# Reviewing minibinder mutations against a YdhG-like protein

The binder covers a surface of aromatic-rich strands, neighbouring loops and the N-terminal tail of a YdhG-like domain-containing protein from Actinomycetota.

Target sequence: MTPKTMPTDVPVEEFLATLDARRSAEGARLVELFRSETGADAVMWGPTMIGFGQYAYRYASGHEGVWPRAAFSPRKAKLSFYGLQTHPEAAALLERLGPHTTGVDCVYVNRLDAIDEDVLRELVRLSWATTEERAV

Starting 64-residue minibinder: GKKLTLRISAIRDDDGGYIADFKLSNEPVQGEPVDIDTPEELEKYIEEMKAYAEEVEEEEEKAQ

The predicted pose of the binder on its target:
């Protein structure tokens, strides 16, 4: 079974220090942005994902796990954002975000300074709201 | 038993590699995006995600 990504004890600042200067600065700024919109502390999930809050998911079989309610991962080529496509209003906001690409869930951005941070805040707030009932 | 829908995306990076993610049905089970350097690694990632989806489907059949 592919391993689940889980919270770790690694300090987020320690992870950010391993990145190049631009990614480290972008990560620190995003931590503050996400903290501001969620009210949650940043936690490392797996080796590279910075998550905020937690919710439970479950398949009909009882196969279950946890996932962060809001999260991003500063990668070499892209900043990856999780859960920003789930809310019905997200597509309209994404059209206003600035340059990005989308995977099946993730939204990928090359540089933080190329997108609208106010739109990103709103996307994060919507993502946070969609998991409220399953928060743990 | 019920079938699950596996969706995988792989997006080519400027470096010639890929970044990939997946989603299994309506639940938000996401692995971290994976930086993939070669087409062979991409095939391996796809096979791993298919294997994971099959494991979950087998668990769903047993639960019924």
């Amino acid at each position: 079974m592919t391993p689940k990504t889980m919270p770790t004890d690694v300090p987020v600042e320690e992870f950010l220090a391993t990145l190049d200067a631009r990614r480290s600065a972008e990560g620190a700024r995003l931590v503050e942005l996400f903290r501001s919109e969620t009210g949650a502390d940043a936690v490392m999930w797996g080796p590279t994902m910075i998550g905020f809050g937690q919710y439970a998911y479950r398949y009909a079989s009882g196969h279950e796990g946890v996932w962060p309610r809001a999260a991003f991962s500063p990668r070499k080529a892209k900043l990856s954002f999780y859960g920003l496509q789930t809310h019905p209003e997200a597509a309209a906001l994404l059209e206003r975000l600035g340059p990005h690409t989308t995977g099946v869930d993730c939204v990928y951005v090359n540089r933080l300074d190329a997108i609208d941070e106010d739109v990103l805040r709103e996307l994060v707030r919507l993502s946070w709201a969609t998991t409220e009932e399953r928060a743990v | 038993g019920k079938k699950l829908t596996l969706r995988i995306s792989a997006i080519r990076d400027d470096d010639g590699g890929y970044i990939a993610d997946f989603k299994l049905s309506n639940e938000p089970v996401q692995g971290e995006p994976v930086d993939i350097d070669t087409p062979e690694e991409l095939e391996k990632y796809i096979e791993e995600m298919k294997a994971y989806a099959e494991e979950v489907e087998e668990e769903e059949e047993k639960a019924q």

Every structure and outcome here is a prediction, with no affinity measurement behind it. Each variant is made from, and compared with, the best design so far, called the parent sequence.

## Ile19Asn + Glu27Arg + Glu55Arg

Binder Ile19 touches target Lys78 and Tyr108, loop residue Glu27 meets target Tyr57, Tyr59 and Arg134, and helical Glu55 hydrogen-bonds to target Met1. The combination is predicted to be harmless but no better, so the parent sequence stays. Asn19 keeps target Tyr108 and Arg27 keeps target Tyr59, suggesting that the lost contacts, including the Arg134 salt bridge, are dispensable.

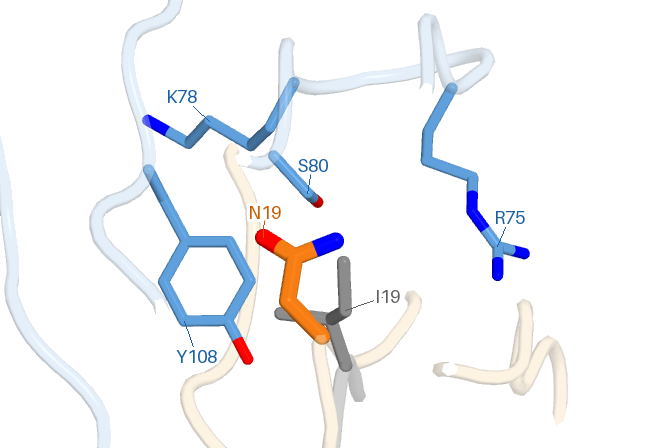
Ile19Asn near target Lys78 and Tyr108, with the old side chain gray, the new orange and target residues blue. In every panel, a dashed line is a polar contact in that particular model; the text goes by what most predictions agree on, which may be fewer bonds.

## Asp21Ile

Asp21, on the binder's second strand, hydrogen-bonds to the backbone of target Val104, Asp105 and Cys106. Isoleucine is expected to reduce affinity. No reliable complex emerges, plausibly because a hydrocarbon side chain cannot accept those bonds.

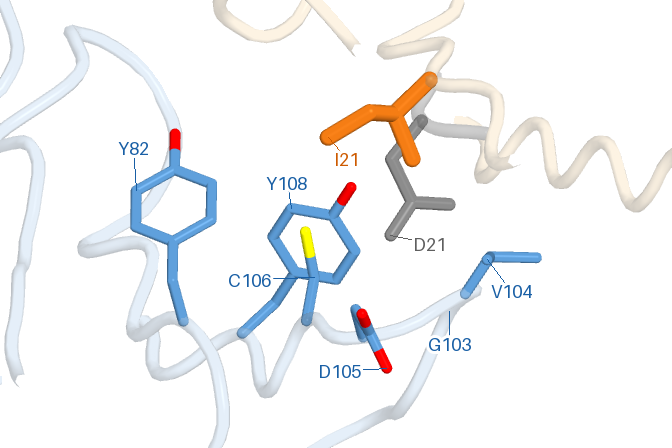
Asp21Ile beside target Val104, Asp105 and Cys106.

## Ile19Met + Leu24Tyr + Gln30Lys

Binder Ile19 rests on target Lys78 and Tyr108, Leu24 meets target Tyr59, and Gln30 grazes target Trp67. Together these mutations are predicted to be harmful. The binder's placement becomes uncertain, and no single mutation can be blamed.

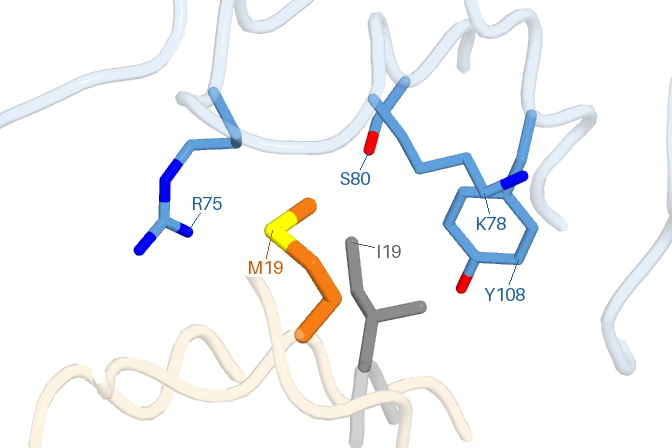
Ile19Met near target Lys78 and Tyr108.

## Ile11Glu

On the binder's first strand, Ile11 leans against target Tyr108. Expected affinity hardly changes with glutamate, which is not kept. A salt bridge to target Lys78 and a hydrogen bond to target Thr101 may offset the lost aromatic contact.

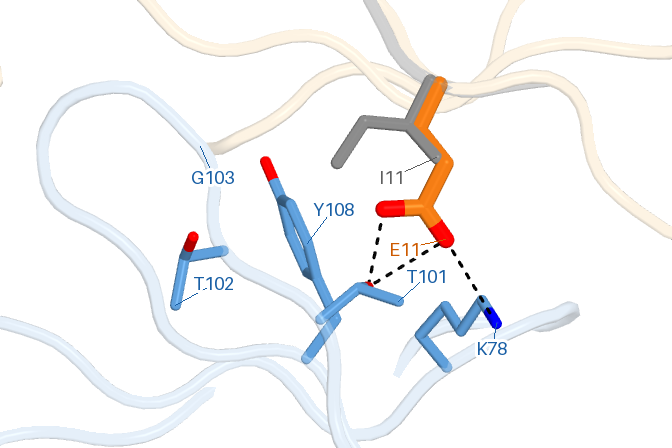
Ile11Glu among target Lys78, Thr101 and Tyr108.

## Ile8Phe + Glu27Trp + Pro28Trp

Binder Ile8 brushes target Val104, Glu27 meets target Tyr57, Tyr59 and Arg134, and Pro28 lies on target Tyr57. This variant is expected to reduce affinity. It docks without confidence, perhaps because the added rings are hard to accommodate together.

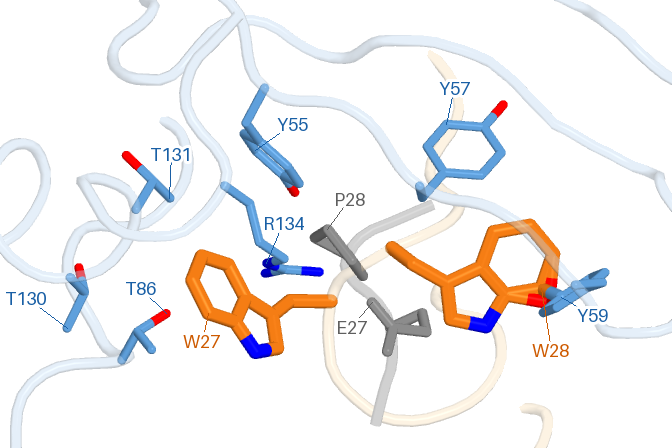
Glu27Trp + Pro28Trp near target Tyr55, Tyr57 and Tyr59.

## Asp21His + Lys23Ala + Glu60Asn

Binder Asp21 and Lys23 engage the target's Val104 loop, while helical Glu60 hydrogen-bonds to the backbone of target Ala60. The predicted effect is harmful, with no dependable binding mode. Losing the Asp21 carboxylate is a likely contributor, though it is not isolated here.

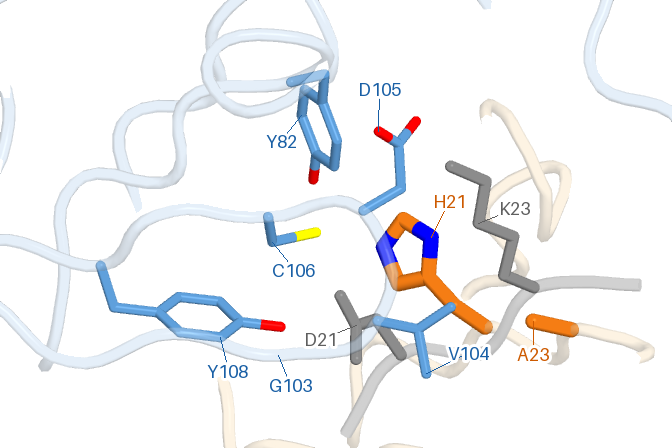
Asp21His + Lys23Ala beside target Gly103 through Cys106.

## Asp15Glu + Glu27Asp + Glu59Tyr

Binder Asp15 skims target Lys76, Glu27 pairs with target Arg134, and helical Glu59 hydrogen-bonds to target His63. The set is expected to enhance affinity and becomes the parent sequence.

Asp27 now forms a salt bridge with target Lys4 and a hydrogen bond with target Tyr59. The binder's own Tyr59 covers target Met1, Ser61 and His63, while Glu15 has no stable partner. Either the new polar pairing or the broad ring could explain the gain.

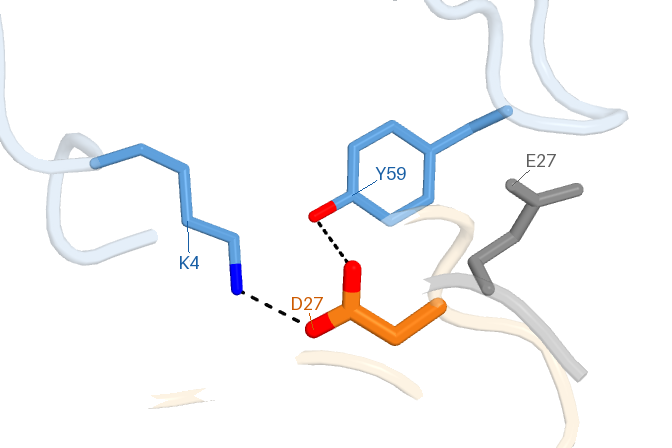
Glu27Asp with target Lys4 and Tyr59, the old binder overlaid on the new pose.

## Val29Pro + Pro33Ala

In the binder's loop, Val29 touches target Lys4, Tyr57 and Trp67, and Pro33 sits against target Arg75, Tyr82, Cys106 and Tyr108. The pair is predicted to be helpful and is carried forward.

The binder shifts, placing Pro29 on target Trp67 and Asp105, while Asp27 loses its polar contacts. The Ala33 backbone hydrogen-bonds to target Tyr82 as well as Arg75. Proline may stiffen the loop at 29, and alanine frees a backbone NH at 33, but their contributions cannot be separated.

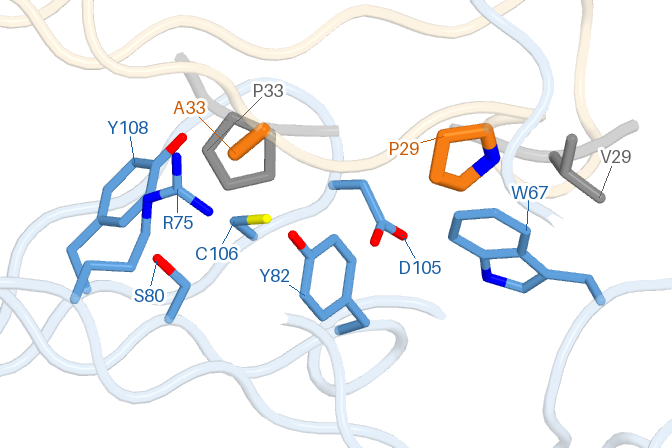
Val29Pro + Pro33Ala among target Trp67, Arg75, Tyr82 and Asp105.

## Asp13Leu

Asp13, on the binder's first strand, contacts target Ala77. Leucine is expected to enhance affinity and is kept. It also reaches target Lys78, and probably suits the alanine methyl and lysine's hydrocarbon stem better than a carboxylate does.

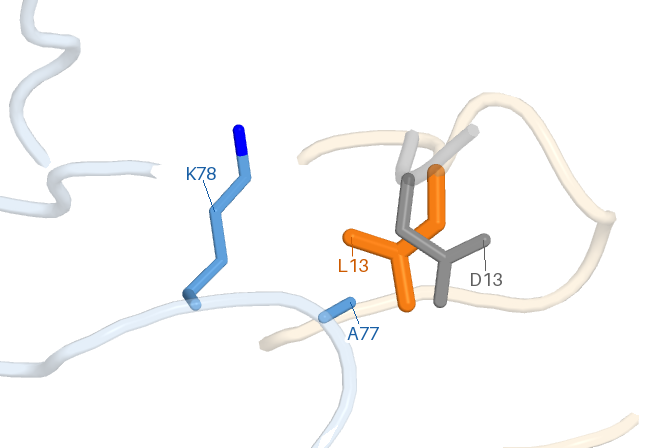
Asp13Leu beside target Ala77 and Lys78.

## Asp21Leu + Ala51Gly + Glu60Arg

Binder Asp21 bonds to the target's Val104 loop, Ala51 grazes target Met1, and Glu60 touches target Ser61. These mutations are predicted to be very harmful, leaving no credible pose. Leucine cannot make aspartate's hydrogen bonds, and glycine may also weaken the helix.

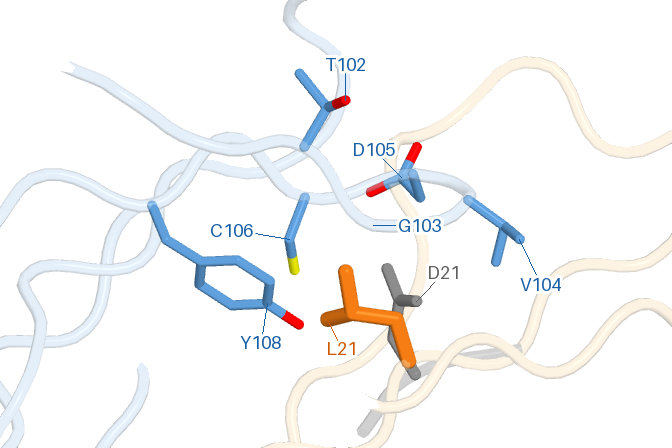
Asp21Leu overlaid on the earlier pose, near target Val104 through Cys106.

## Gln30Met

Binder Gln30 touches target Tyr57 and hydrogen-bonds to target Tyr59 and Thr5. Methionine is predicted to be harmless, without earning adoption. It lies against both tyrosines, apparently trading hydrogen bonds for comparable nonpolar contact.

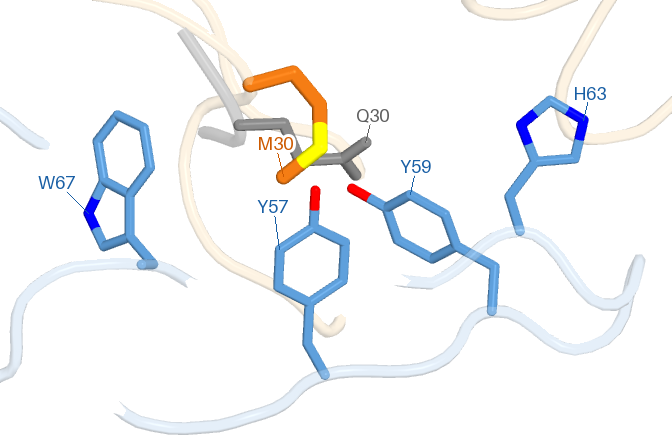
Gln30Met near target Tyr57 and Tyr59.

## Leu13Phe + Leu24Ile

Binder Leu13 rests on target Ala77 and Lys78, while Leu24 scarcely reaches target Tyr59. The pair is expected to reduce affinity sharply. With no trustworthy complex, crowding at 13 and altered strand packing at 24 both remain possible.

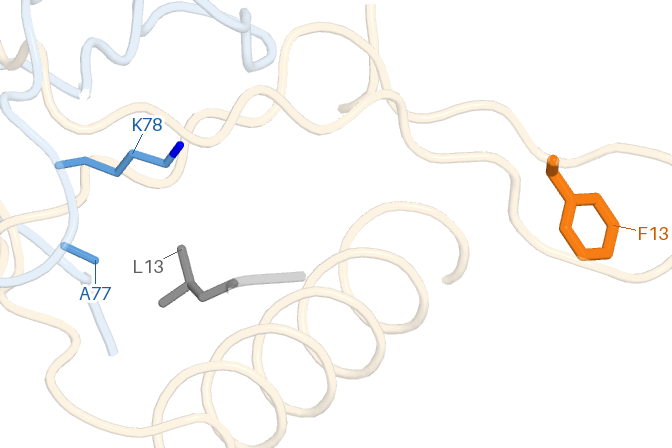
Leu13Phe overlaid on the earlier pose, beside target Ala77 and Lys78.

## Glu15Ile

Binder loop residue Glu15 only brushes target Ala77. Isoleucine is predicted to be very harmful, and the binder cannot be placed reliably. The contacts do not explain this, although the loop may need a polar residue.

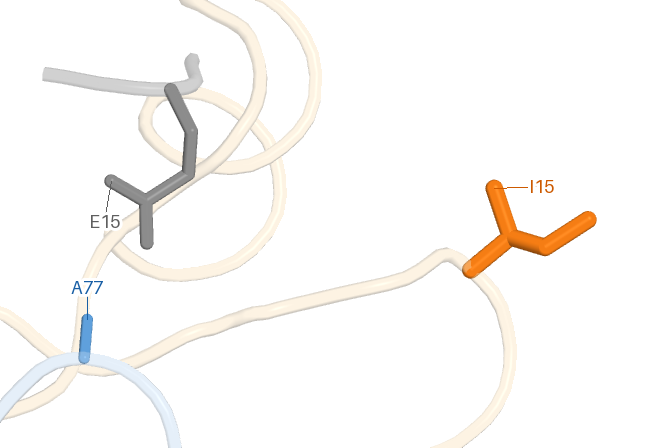
Glu15Ile overlaid on the earlier pose, near target Ala77.

## Asp27Tyr

Binder Asp27 lies against target Tyr59. Tyrosine is predicted to be helpful and joins the parent sequence. It keeps that partner, while binder Glu32 gains contacts with target Thr5 and Thr48. Ring-to-ring packing may settle the whole loop.

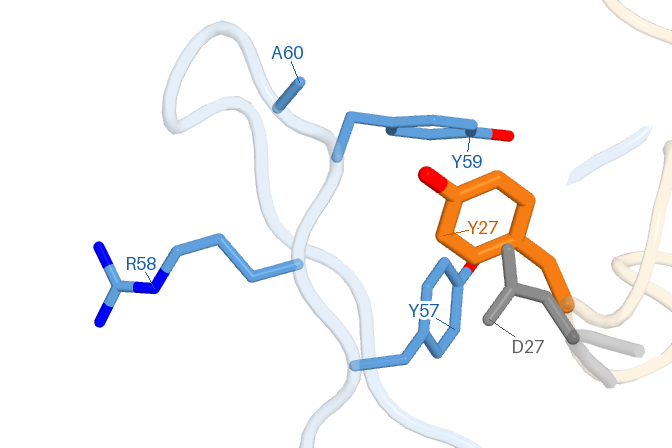
Asp27Tyr beside target Tyr57 through Ala60.

## Asp21Asn + Gln30Val + Gly31Val

Binder Asp21 bonds to the target's Val104 loop, Gln30 hydrogen-bonds to target Lys4, Thr5 and Tyr59, and Gly31 skims the target's tail. This variant is expected to reduce affinity. Asn21 touches target Cys106 but loses the hydrogen bonds, Val30 keeps only the Thr5 backbone bond, and Val31 meets target Thr2. A neutral amide seems a poor substitute at 21, though the valines may share the cost.

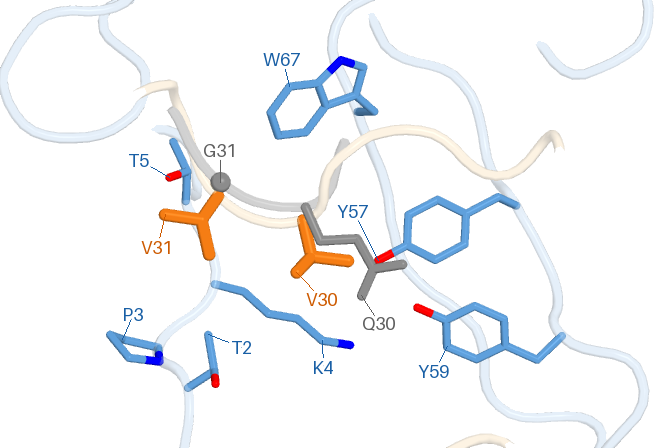
Gln30Val + Gly31Val near target Thr2 through Thr5.

## Asp21Ile + Asp35Lys + Glu55Val

Binder Asp21 holds the target's Val104 loop, third-strand Asp35 pairs with target Arg75, and Glu55 grazes target Met1. The predicted effect is severely harmful, with no convincing docking. Beyond the lost carboxylate at 21, Lys35 may repel target Arg75.

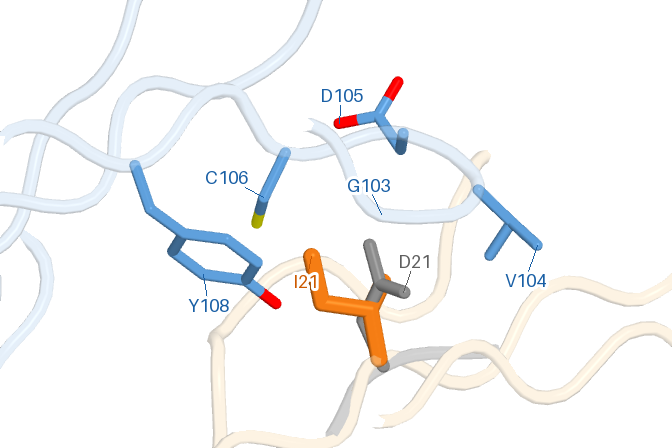
Asp21Ile overlaid on the earlier pose, beside target Gly103 through Cys106.

## Ala33Leu + Val34Ile

The backbone of binder Ala33 hydrogen-bonds to target Arg75 and Tyr82, while Val34 hardly contacts that arginine. The pair is expected to reduce affinity. Leu33 packs against target Ser80, Tyr82, Cys106 and Tyr108, but the Tyr82 bond disappears and binder Glu32 loses contacts with target Thr48 and Met49. Extra bulk may displace the loop.

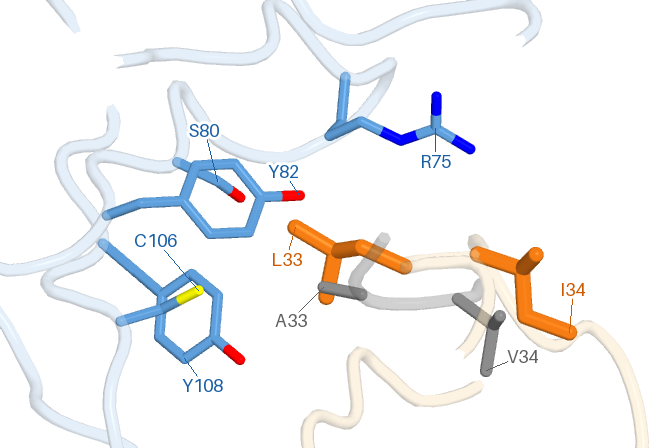
Ala33Leu + Val34Ile among target Arg75, Tyr82 and Tyr108.

## Tyr27Gln + Gln30Met + Gly31Pro

Binder Tyr27 rests on target Tyr59, Gln30 pairs backbones with target Lys4 and Thr5, and Gly31 brushes that tail. The trio is predicted to be very harmful. Gln27 touches target Tyr57 and Tyr59 and bonds to target Arg58, while Met30 and Pro31 meet the tail without backbone pairing. Gln30Met alone is neutral in an earlier parent sequence, so suspicion falls on the lost ring or the restrictive proline.

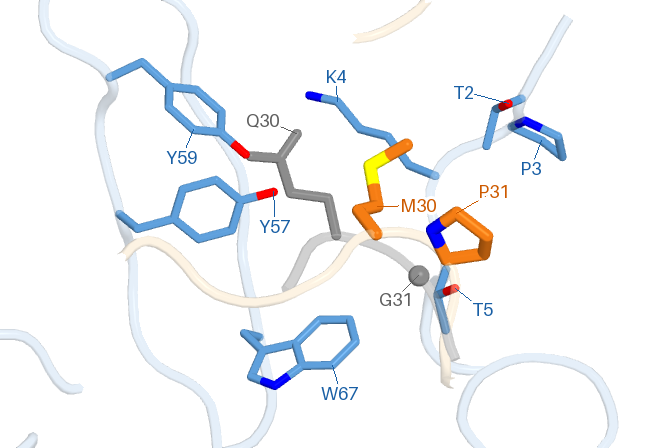
Gln30Met + Gly31Pro near target Thr2 through Thr5.

## Ile19Asp

Binder Ile19 contacts target Lys78 and Tyr108. Aspartate is expected to reduce affinity. It keeps Tyr108 and forms a salt bridge with target Arg75, but binder Glu32 loses its own bridge to that arginine. Since asparagine is tolerated in an earlier combination, competing charge is a likelier cause than polarity alone.

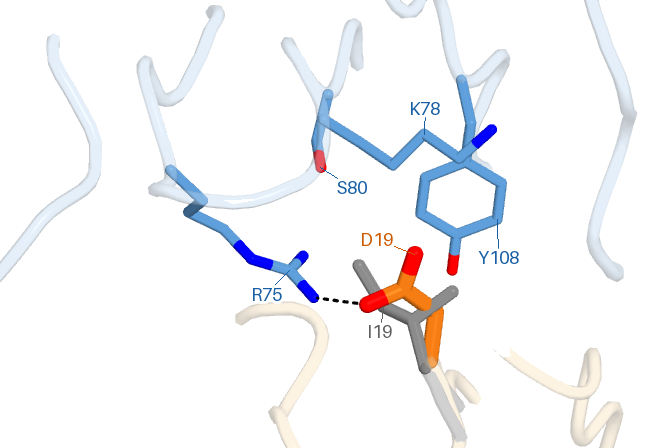
Ile19Asp among target Arg75, Lys78 and Tyr108.

## The resulting design and what the target favors

The best design carries Asp13Leu + Asp15Glu + Glu27Tyr + Val29Pro + Pro33Ala + Glu59Tyr. Its interface is confidently modelled, and its predicted binding is far better than the starting design's.

Final sequence: GKKLTLRISAIRLDEGGYIADFKLSNYPPQGEAVDIDTPEELEKYIEEMKAYAEEVEEYEEKAQ

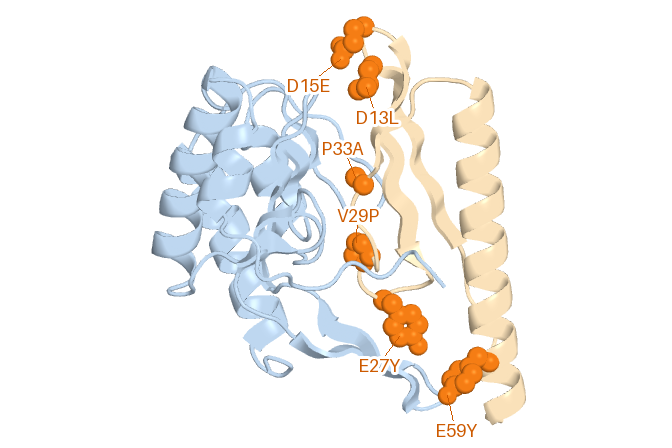
The final complex, with the target pale blue, the binder pale orange and mutated side chains as orange spheres.

The predictions favor aspartate at binder position 21, facing the backbone of target Val104 through Cys106, and every variant replacing it fares worse. They also favor leucine at 13 against target Ala77 and Lys78, and tyrosine at 27 against target Tyr59. Proline at 29, alanine at 33 and tyrosine at 59 are supported only in combinations. In the final model, binder Gln30 pairs with the target's tail, while Glu32 and Asp35 supply acidic partners for target Arg75.

Binder positions 11 and 30 appear to allow some exchange of polar and nonpolar side chains. The predictions argue against isoleucine at 15 and aspartate at 19 and, less directly, against phenylalanine at 13, replacing Gly31, adding bulk at 33 or reversing the charge at 35.